# Side-chain replacements in a minibinder against a nucleotidyltransferase family protein

The target was a nucleotidyltransferase family protein from Pseudomonadota.

Target sequence: MEARLHDLLNADPWRMAILHLLRTLDLPDGWVAAGFVRDAVWDHLHGHAPSIPVGDIDIIWFDPIRTDPALDRQIEQQLAALRQDIDWSVKNQARMHLRNRDALYADAADAMRHWTETATAIGVRLTADERLEINAPFGLDDLFGLRLVPGPAFLGARRAIFDARVRTKRWLTRYPRLQPD

Starting binder sequence: MNEILEKLIKALIELMVELAENAEFMSPKEIEKAFDAIFDFADEIIEEYKDNTGDDPEGAEEMVDFLEFIFDALDDDDDFDFGLAERWRKRRR

Predicted structure:
């Protein structure tokens, strides 16, 4: 499945340009994540042409020293100056545990283990030698299997948040082959 | 979390989904009134929490943060991008 994701992204010049741009920022534990990866796979599996993602482009990184939210805003502004056509979301995951009422995260992967859907908890980047690297704390099976699975933190009472996101994102309409949990 | 609080949180989430599904048919003024209703309801959830837990200030602050988390989780929709989490934070300052 990693090879399938590699081939899919390499065939998408728009997404590859974003990955090259992220690499130049050299953010510690930095990834382009969430809908950037998820929608690329779901579009492919539904026979959709490669498309510009709907909504924000989510960049995550992990630095427990530089946790001031103002730095995330500065990086967003820097990116917006380079790509005015993109709505950037930059979030240092080292500061997100307080908002999410979690214990301290160890890295970006640990933060992603607390996200709402297993298929959303996926990040990609280019290494310094321009090889694709994949960060998938739950693996790629649910993503490529078209399974909508809540993350472990969204079982029980928090499940209502997962259910609401499925409705408001209109995923089952946009991607009718998705299998609800 | 007790059964009453769980039901109230689910009702809040349903109200937010109803706003998302109907926003294209609403005036800007109607949308602002819906924001006010959502945030007033969130305030009532916090008061119900305090009533059930003996006014625990740390727990009440955790409930505020949890409601902000709910708003943020639903703001990430292309058809439903009202900045509710940011508005909630400003209201709570």
């Amino acid at each position: 499945m990693e090879a399938r994701l590699h081939d899919l992204l390499n065939a998408d010049p728009w997404r590859m340009a974003i990955l090259h741009l992220l690499r130049t920022l050299d953010l510690p534990d930095g990834w382009v994540a969430a809908g950037f990866v998820r929608d690329a796979v779901w579009d492919h599996l539904h026979g959709h042409a490669p498309s510009i993602p709907v909504g924000d482009i989510d960049i995550i990184w992990f630095d427990p020293i530089r946790t001031d939210p103002a730095l995330d805003r500065q990086i967003e502004q820097q990116l917006a100056a380079l790509r005015q056509d993109i709505d950037w979301s930059v979030k240092n995951q080292a500061r997100m545990h307080l908002r999410n009422r979690d214990a301290l995260y160890a890295d970006a992967a640990d933060a992603m283990r607390h996200w709402t859907e297993t298929a959303t908890a996926i990040g990609v980047r280019l290494t310094a030698d321009e090889r694709l690297e994949i960060n998938a704390p739950f693996g790629l099976d649910d993503l490529f299997g078209l399974r909508l699975v809540p993350g472990p933190a969204f079982l029980g009472a928090r499940r209502a948040i997962f259910d609401a996101r499925v409705r408001t994102k209109r995923w089952l309409t946009r991607y009718p082959r998705l299998q609800p949990d | 979390m007790n059964e009453i609080l769980e039901k109230l949180i689910k009702a809040l989430i349903e109200l937010m989904v109803e706003l998302a599904e109907n926003a294209e048919f609403m005036s800007p003024k109607e949308i602002e009134k819906a924001f006010d209703a959502i945030f007033d309801f969130a305030d009532e959830i916090i008061e119900e929490y305090k009533d059930n837990t003996g006014d625990d200030p740390e727990g009440a602050e955790e409930m505020v943060d949890f409601l902000e988390f709910i708003f943020d989780a639903l703001d990430d929709d292309d058809d439903f991008d009202f900045g509710l989490a940011e508005r909630w934070r400003k209201r709570r300052r």

All structures and binding outcomes here came from prediction, not from measurement.

## Round 1: E62D

The binder replacement E62D ranked lower than the starting design. E62, in helix 3, had no stable contact with the target, and the shorter aspartate variant could not be placed reliably. The contacts did not explain the decline.

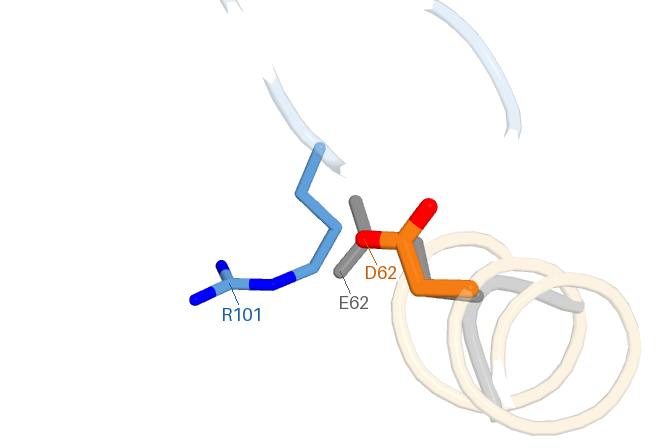
E62D near target R101, with the old side chain in gray, the new one in orange and target residues in blue. These views use one predicted model apiece and draw its polar contacts as dashes; some don't hold up in repeat predictions, and the text doesn't count them.

## Round 2: V17H

V17H was predicted to be damaging. The valine, in binder helix 1, nestled against target A164, R167 and T168. The histidine variant's binding mode was uncertain, but a larger, polar ring may have fitted poorly in this compact site.

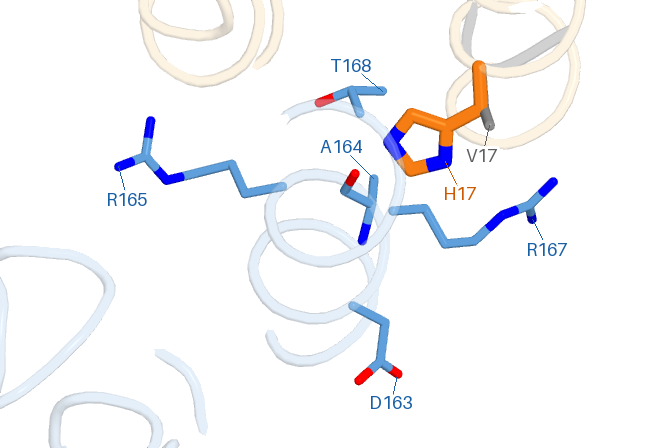
V17H with target A164, R167 and T168, the variant overlaid on the earlier design's pose.

## Round 3: D76E

D76E was predicted to be tolerated, ranking about level with the running best, which stayed unchanged. The binder's loop residue D76 only grazed target K169, so lengthening it probably put little at stake, although the variant's placement was unreliable.

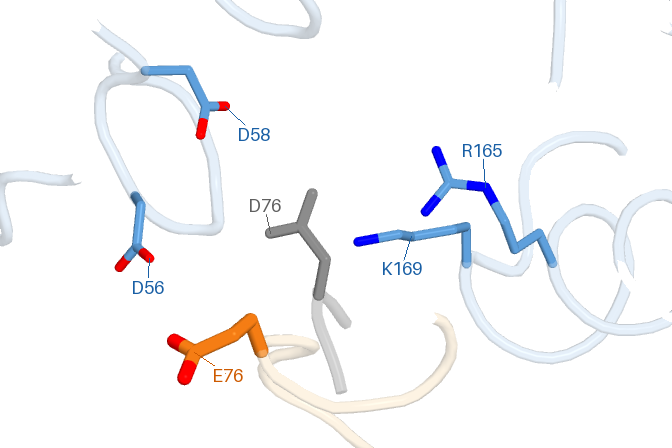
D76E with target D56, D58, R165 and K169.

## Round 4: K10R

K10R left the ranking essentially unchanged and was not kept. Lysine in binder helix 1 brushed target A160, and arginine brushed both G156 and A160. Exchanging positive side chains at the rim apparently mattered little.

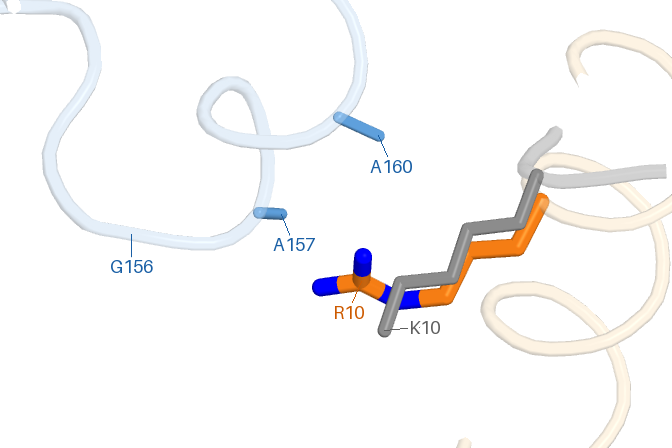
K10R beside target G156, A157 and A160.

## Round 5: E14R/V17I/E62M

By the model, E14R/V17I/E62M was less likely to bind. Binder E14 had formed a salt bridge with target R167, V17 had rested against target A164, R167 and T168, and E62 had lacked a steady partner. No dependable complex emerged. Charge reversal beside R167 was a plausible cause, but the replacements were not tested separately.

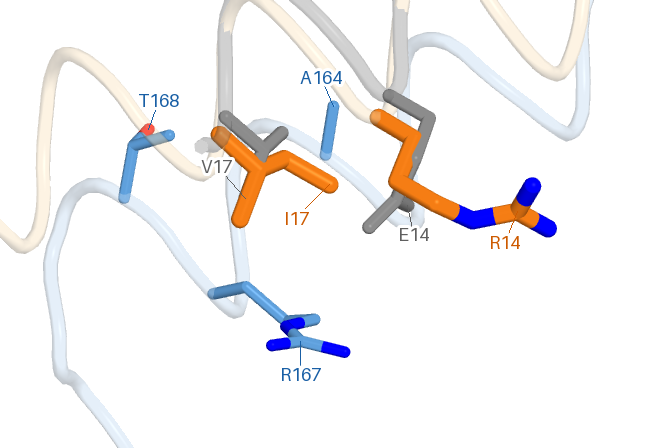
V17I and E14R with target A164, R167 and T168.

## Round 6: F69N

F69N was expected to reduce affinity. The phenylalanine in binder helix 3 lay against target N100, F154 and I161, and the variant had no well-defined position on the target. A small polar amide probably could not cover this partly hydrophobic patch.

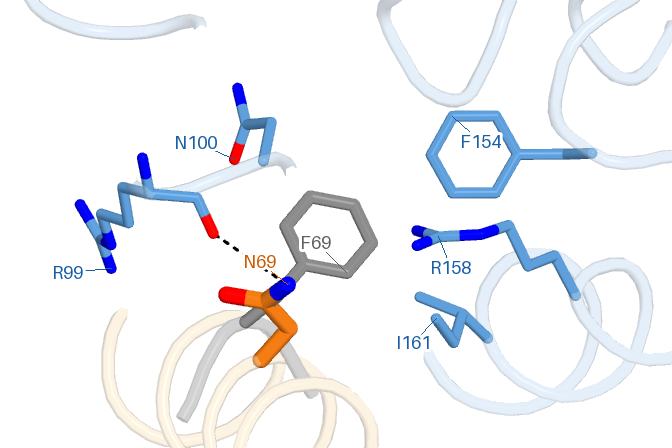
F69N among target N100, F154, R158 and I161.

## Round 7: V17E

V17E ranked below the running best. The model could not settle on a complex once valine's fit against target A164, R167 and T168 was gone. Despite the nearby arginine, the site seemed to prefer a compact nonpolar group to a carboxylate, which is costly to remove from water.

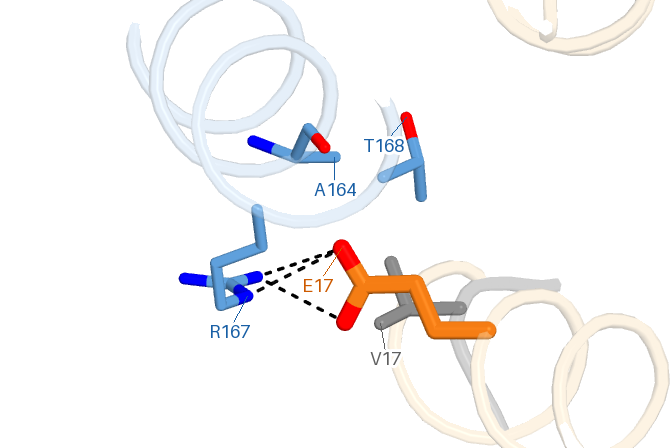
V17E with target A164, R167 and T168.

## Round 8: E14W

The model judged E14W damaging. Tryptophan removed the helix 1 carboxylate that had paired with target R167, and the resulting arrangement was uncertain. Aromatic bulk appeared to be a poor substitute for the salt bridge.

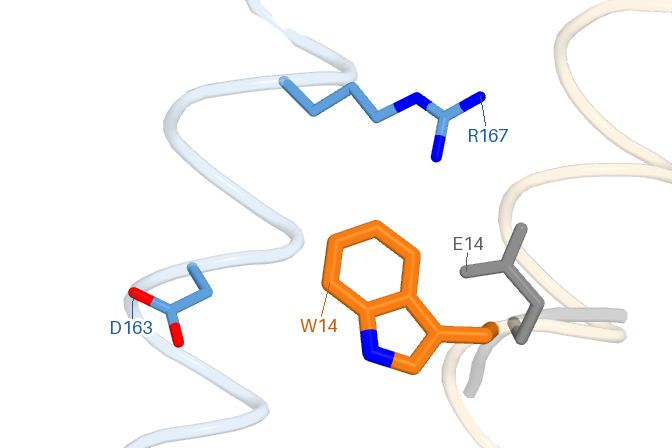
E14W beside target D163 and R167.

## Round 9: E6Y

E6Y made binding less likely, according to the model. E6, early in binder helix 1, had only a glancing contact with target A157, and the tyrosine variant could not be positioned with confidence. So marginal a contact did not account for the result.

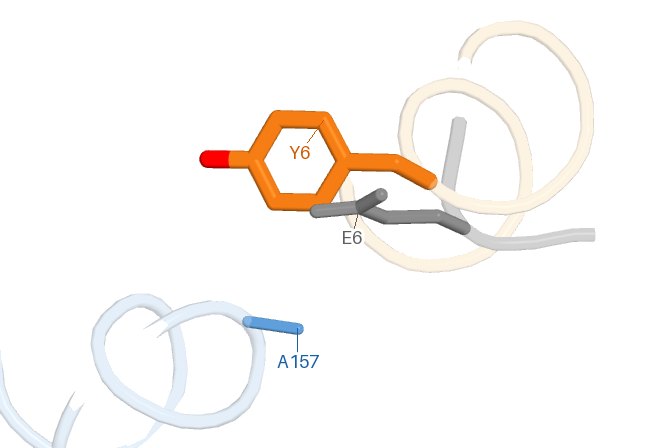
E6Y near target A157.

## Round 10: F66E

F66E ranked higher and became the running best. Phenylalanine in binder helix 3 had leaned against target R158, whereas glutamate formed a salt bridge with it. Complementing the arginine's charge probably suited this spot better than covering it with a ring.

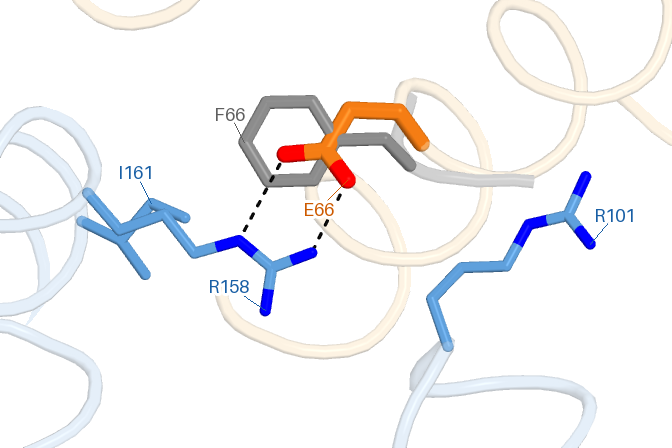
F66E with target R101, R158 and I161.

## Round 11: L74I

L74I was expected to enhance affinity and was carried forward with F66E. Both side chains at this helix 3 position touched target A164, while binder E62 gained a salt bridge with target R101. The different branching may have subtly reseated the helix, though the local contacts showed no clear cause.

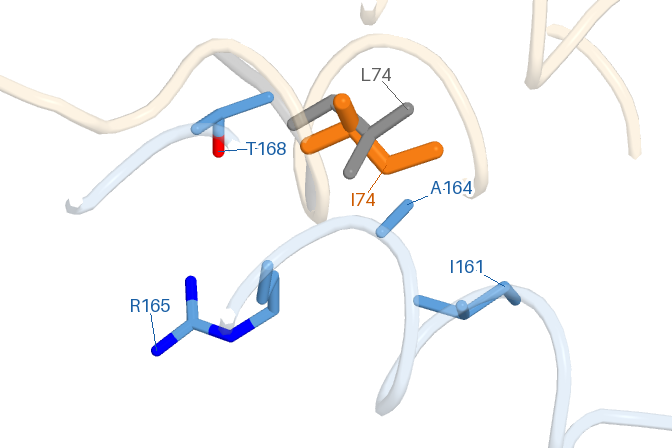
L74I with target I161, A164, R165 and T168.

## Round 12: F69N

On the F66E/L74I background, F69N ranked far lower. Binder F69 had been in contact with target N100, F154, R158 and I161, and asparagine again left the complex poorly defined. The intervening gains evidently could not compensate for the missing ring.

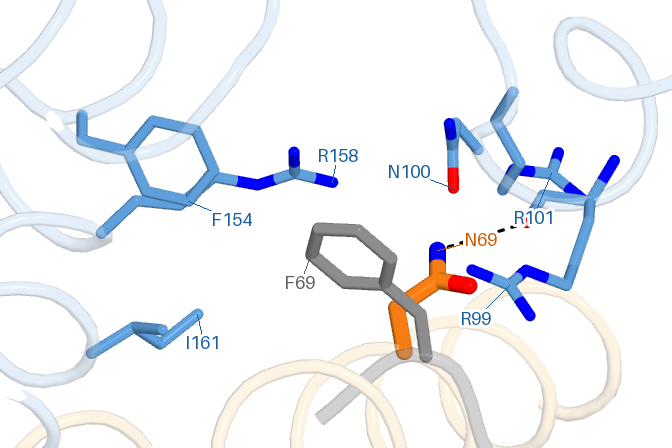
F69N with target R99, N100, R101, F154, R158 and I161.

## Round 13: D65A

D65A was predicted to be advantageous and joined the running best. Aspartate in binder helix 3 had scarcely reached target R101, whereas alanine sat against it. Binder E62 traded its salt bridge with R101 for a backbone hydrogen bond, and a close like-charge pairing of binder D81 with target D56 disappeared. A smaller side chain may have allowed a snugger approach.

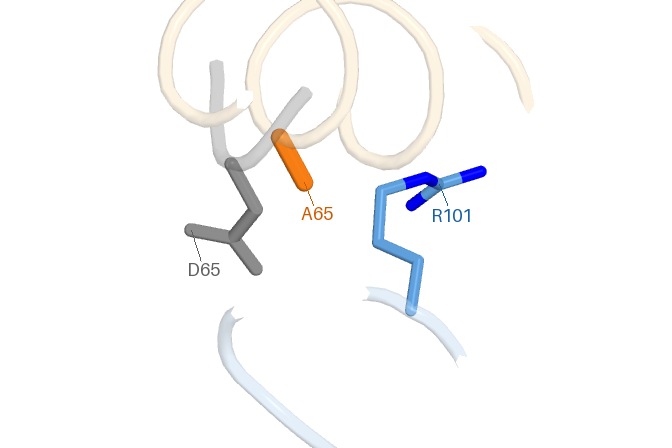
D65A beside target R101.

## Round 14: V17N

Predicted affinity fell sharply with V17N. Asparagine hydrogen-bonded to the backbone of target A160 and still touched A164, but lost valine's contacts with R167 and T168. The binder shifted, bringing its I9, I13 and A73 against target A157, I161 and F154, respectively. Binder A20 left target T168, and binder E21 and E62 lost backbone hydrogen bonds with target R170 and R101. As with histidine and glutamate, a polar group seemed unable to do valine's job.

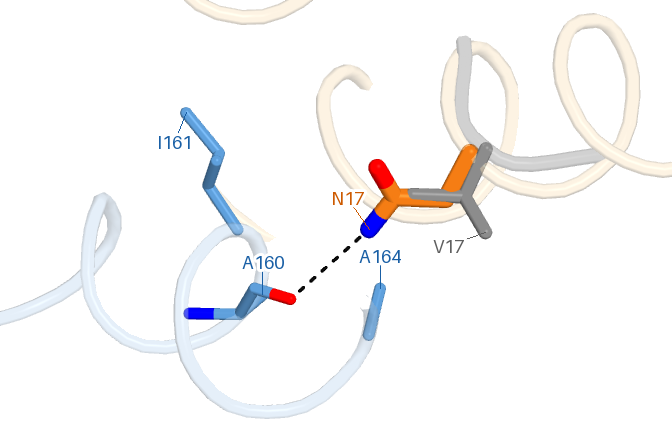
V17N with target A160, I161 and A164, the old binder overlaid on the new pose.

## Round 15: E21Y

E21Y ranked lower than the running best. Glutamate in binder helix 1 had made a salt bridge with target R167 and a backbone hydrogen bond with target R170. Tyrosine lay against both arginines and hydrogen-bonded to the R167 backbone, which apparently did not repay the lost charge pairing.

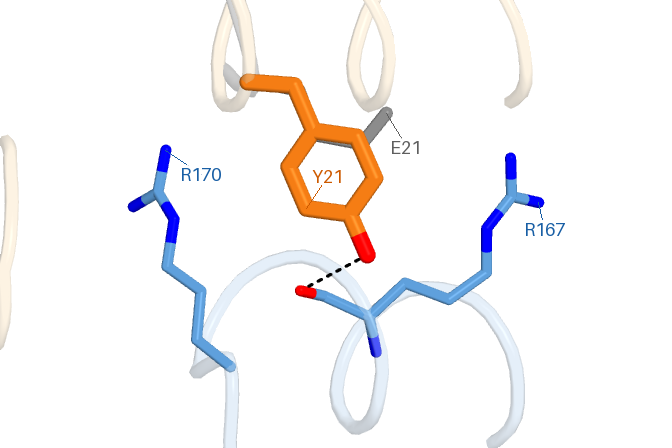
E21Y with target R167 and R170.

## Round 16: L5I/D72E/A73T

L5I/D72E/A73T was more likely to bind, by the model, and became the running best. Binder position 5, in helix 1, had no steady target contact before or after. In helix 3, E72 preserved the packing and salt bridge with target R99 and added a backbone hydrogen bond to it. T73 kept the backbone hydrogen bond with target R165 and also reached I161. Either new contact might have helped, but no single replacement could be credited.

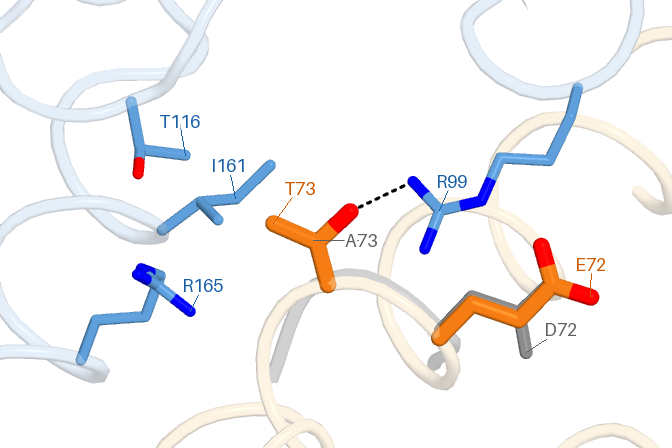
A73T and D72E with target R99, T116, I161 and R165.

## Round 17: F69M

F69M was predicted to be severely damaging. Methionine retained the contact with target R158 but not those with N100, F154 and I161. Binder D76 gained salt bridges with target K91 and R99, and binder E6 met target A157. However, binder A20 and E66 lost packing with target T168 and R101, and binder E21 lost its backbone hydrogen bond with target R170. Together with F69N, this suggested that the site needed the broad ring, not hydrophobicity alone.

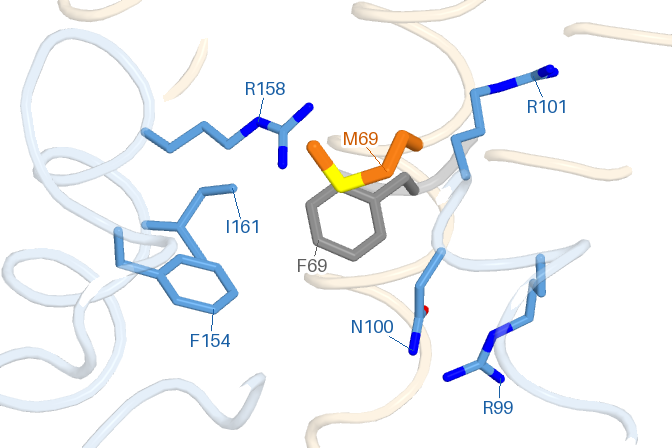
F69M among target N100, F154, R158 and I161.

## Round 18: E14D

E14D was expected to lower affinity. Binder E14 had formed a salt bridge with target R167, whereas aspartate made no stable target contact. The charge was unchanged, so the shorter reach was the likely problem.

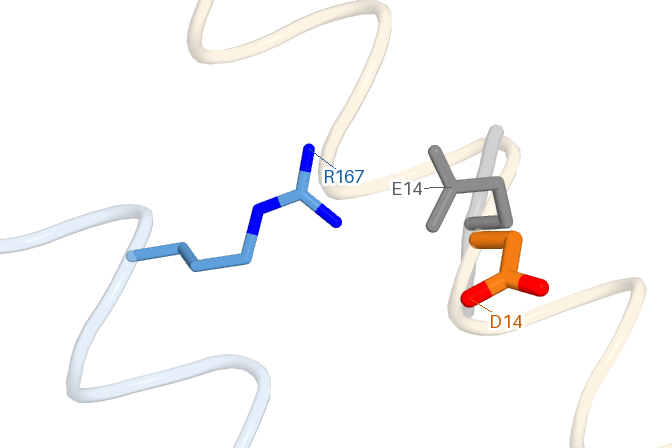
E14D beside target R167.

## The best design and the target's preferences

The overall best came from round 16 and carried L5I/D65A/F66E/D72E/A73T/L74I. It ranked far above the starting design, and its interface was predicted with confidence.

Final binder sequence: MNEIIEKLIKALIELMVELAENAEFMSPKEIEKAFDAIFDFADEIIEEYKDNTGDDPEGAEEMVAELEFIFETIDDDDDFDFGLAERWRKRRR

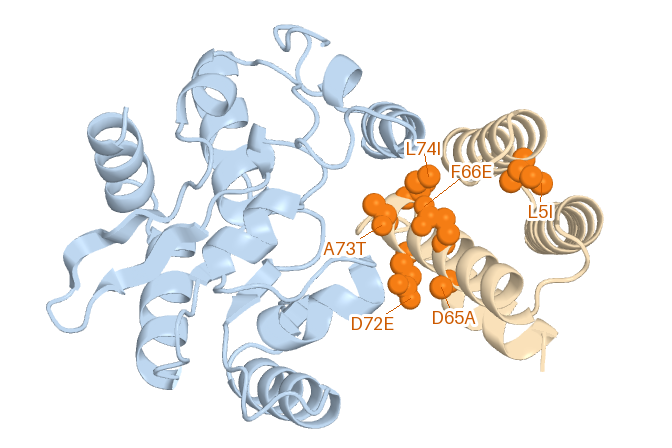
The whole final complex, with the target in pale blue, the binder in pale orange and side chains that differ from the start as orange spheres.

The predictions favored nonpolar anchors on binder helices 1 and 3, flanked by acids that reached the target's arginines. Binder position 69 called for phenylalanine against target N100, F154, R158 and I161, and position 17 for a compact nonpolar residue such as valine against target A164, R167 and T168. Isoleucine was preferred to leucine at binder position 74, and alanine to aspartate at 65. Binder I13 and I70 added packing but were never varied.

Glutamate was favored at binder positions 14 and 21, facing target R167, and at 66, facing target R158 and R101. Binder E72 and T73 fitted beside target R99, I161 and R165, though they were supported only as part of a combined change.

The predictions argued against polar or charged residues at binder position 17, asparagine or methionine at 69, a shortened acid at 14, and aromatic rings in place of the glutamates paired with target R167. Sparse contact did not guarantee freedom to vary a position: K10R and D76E were tolerated, but E6Y and E62D ranked lower.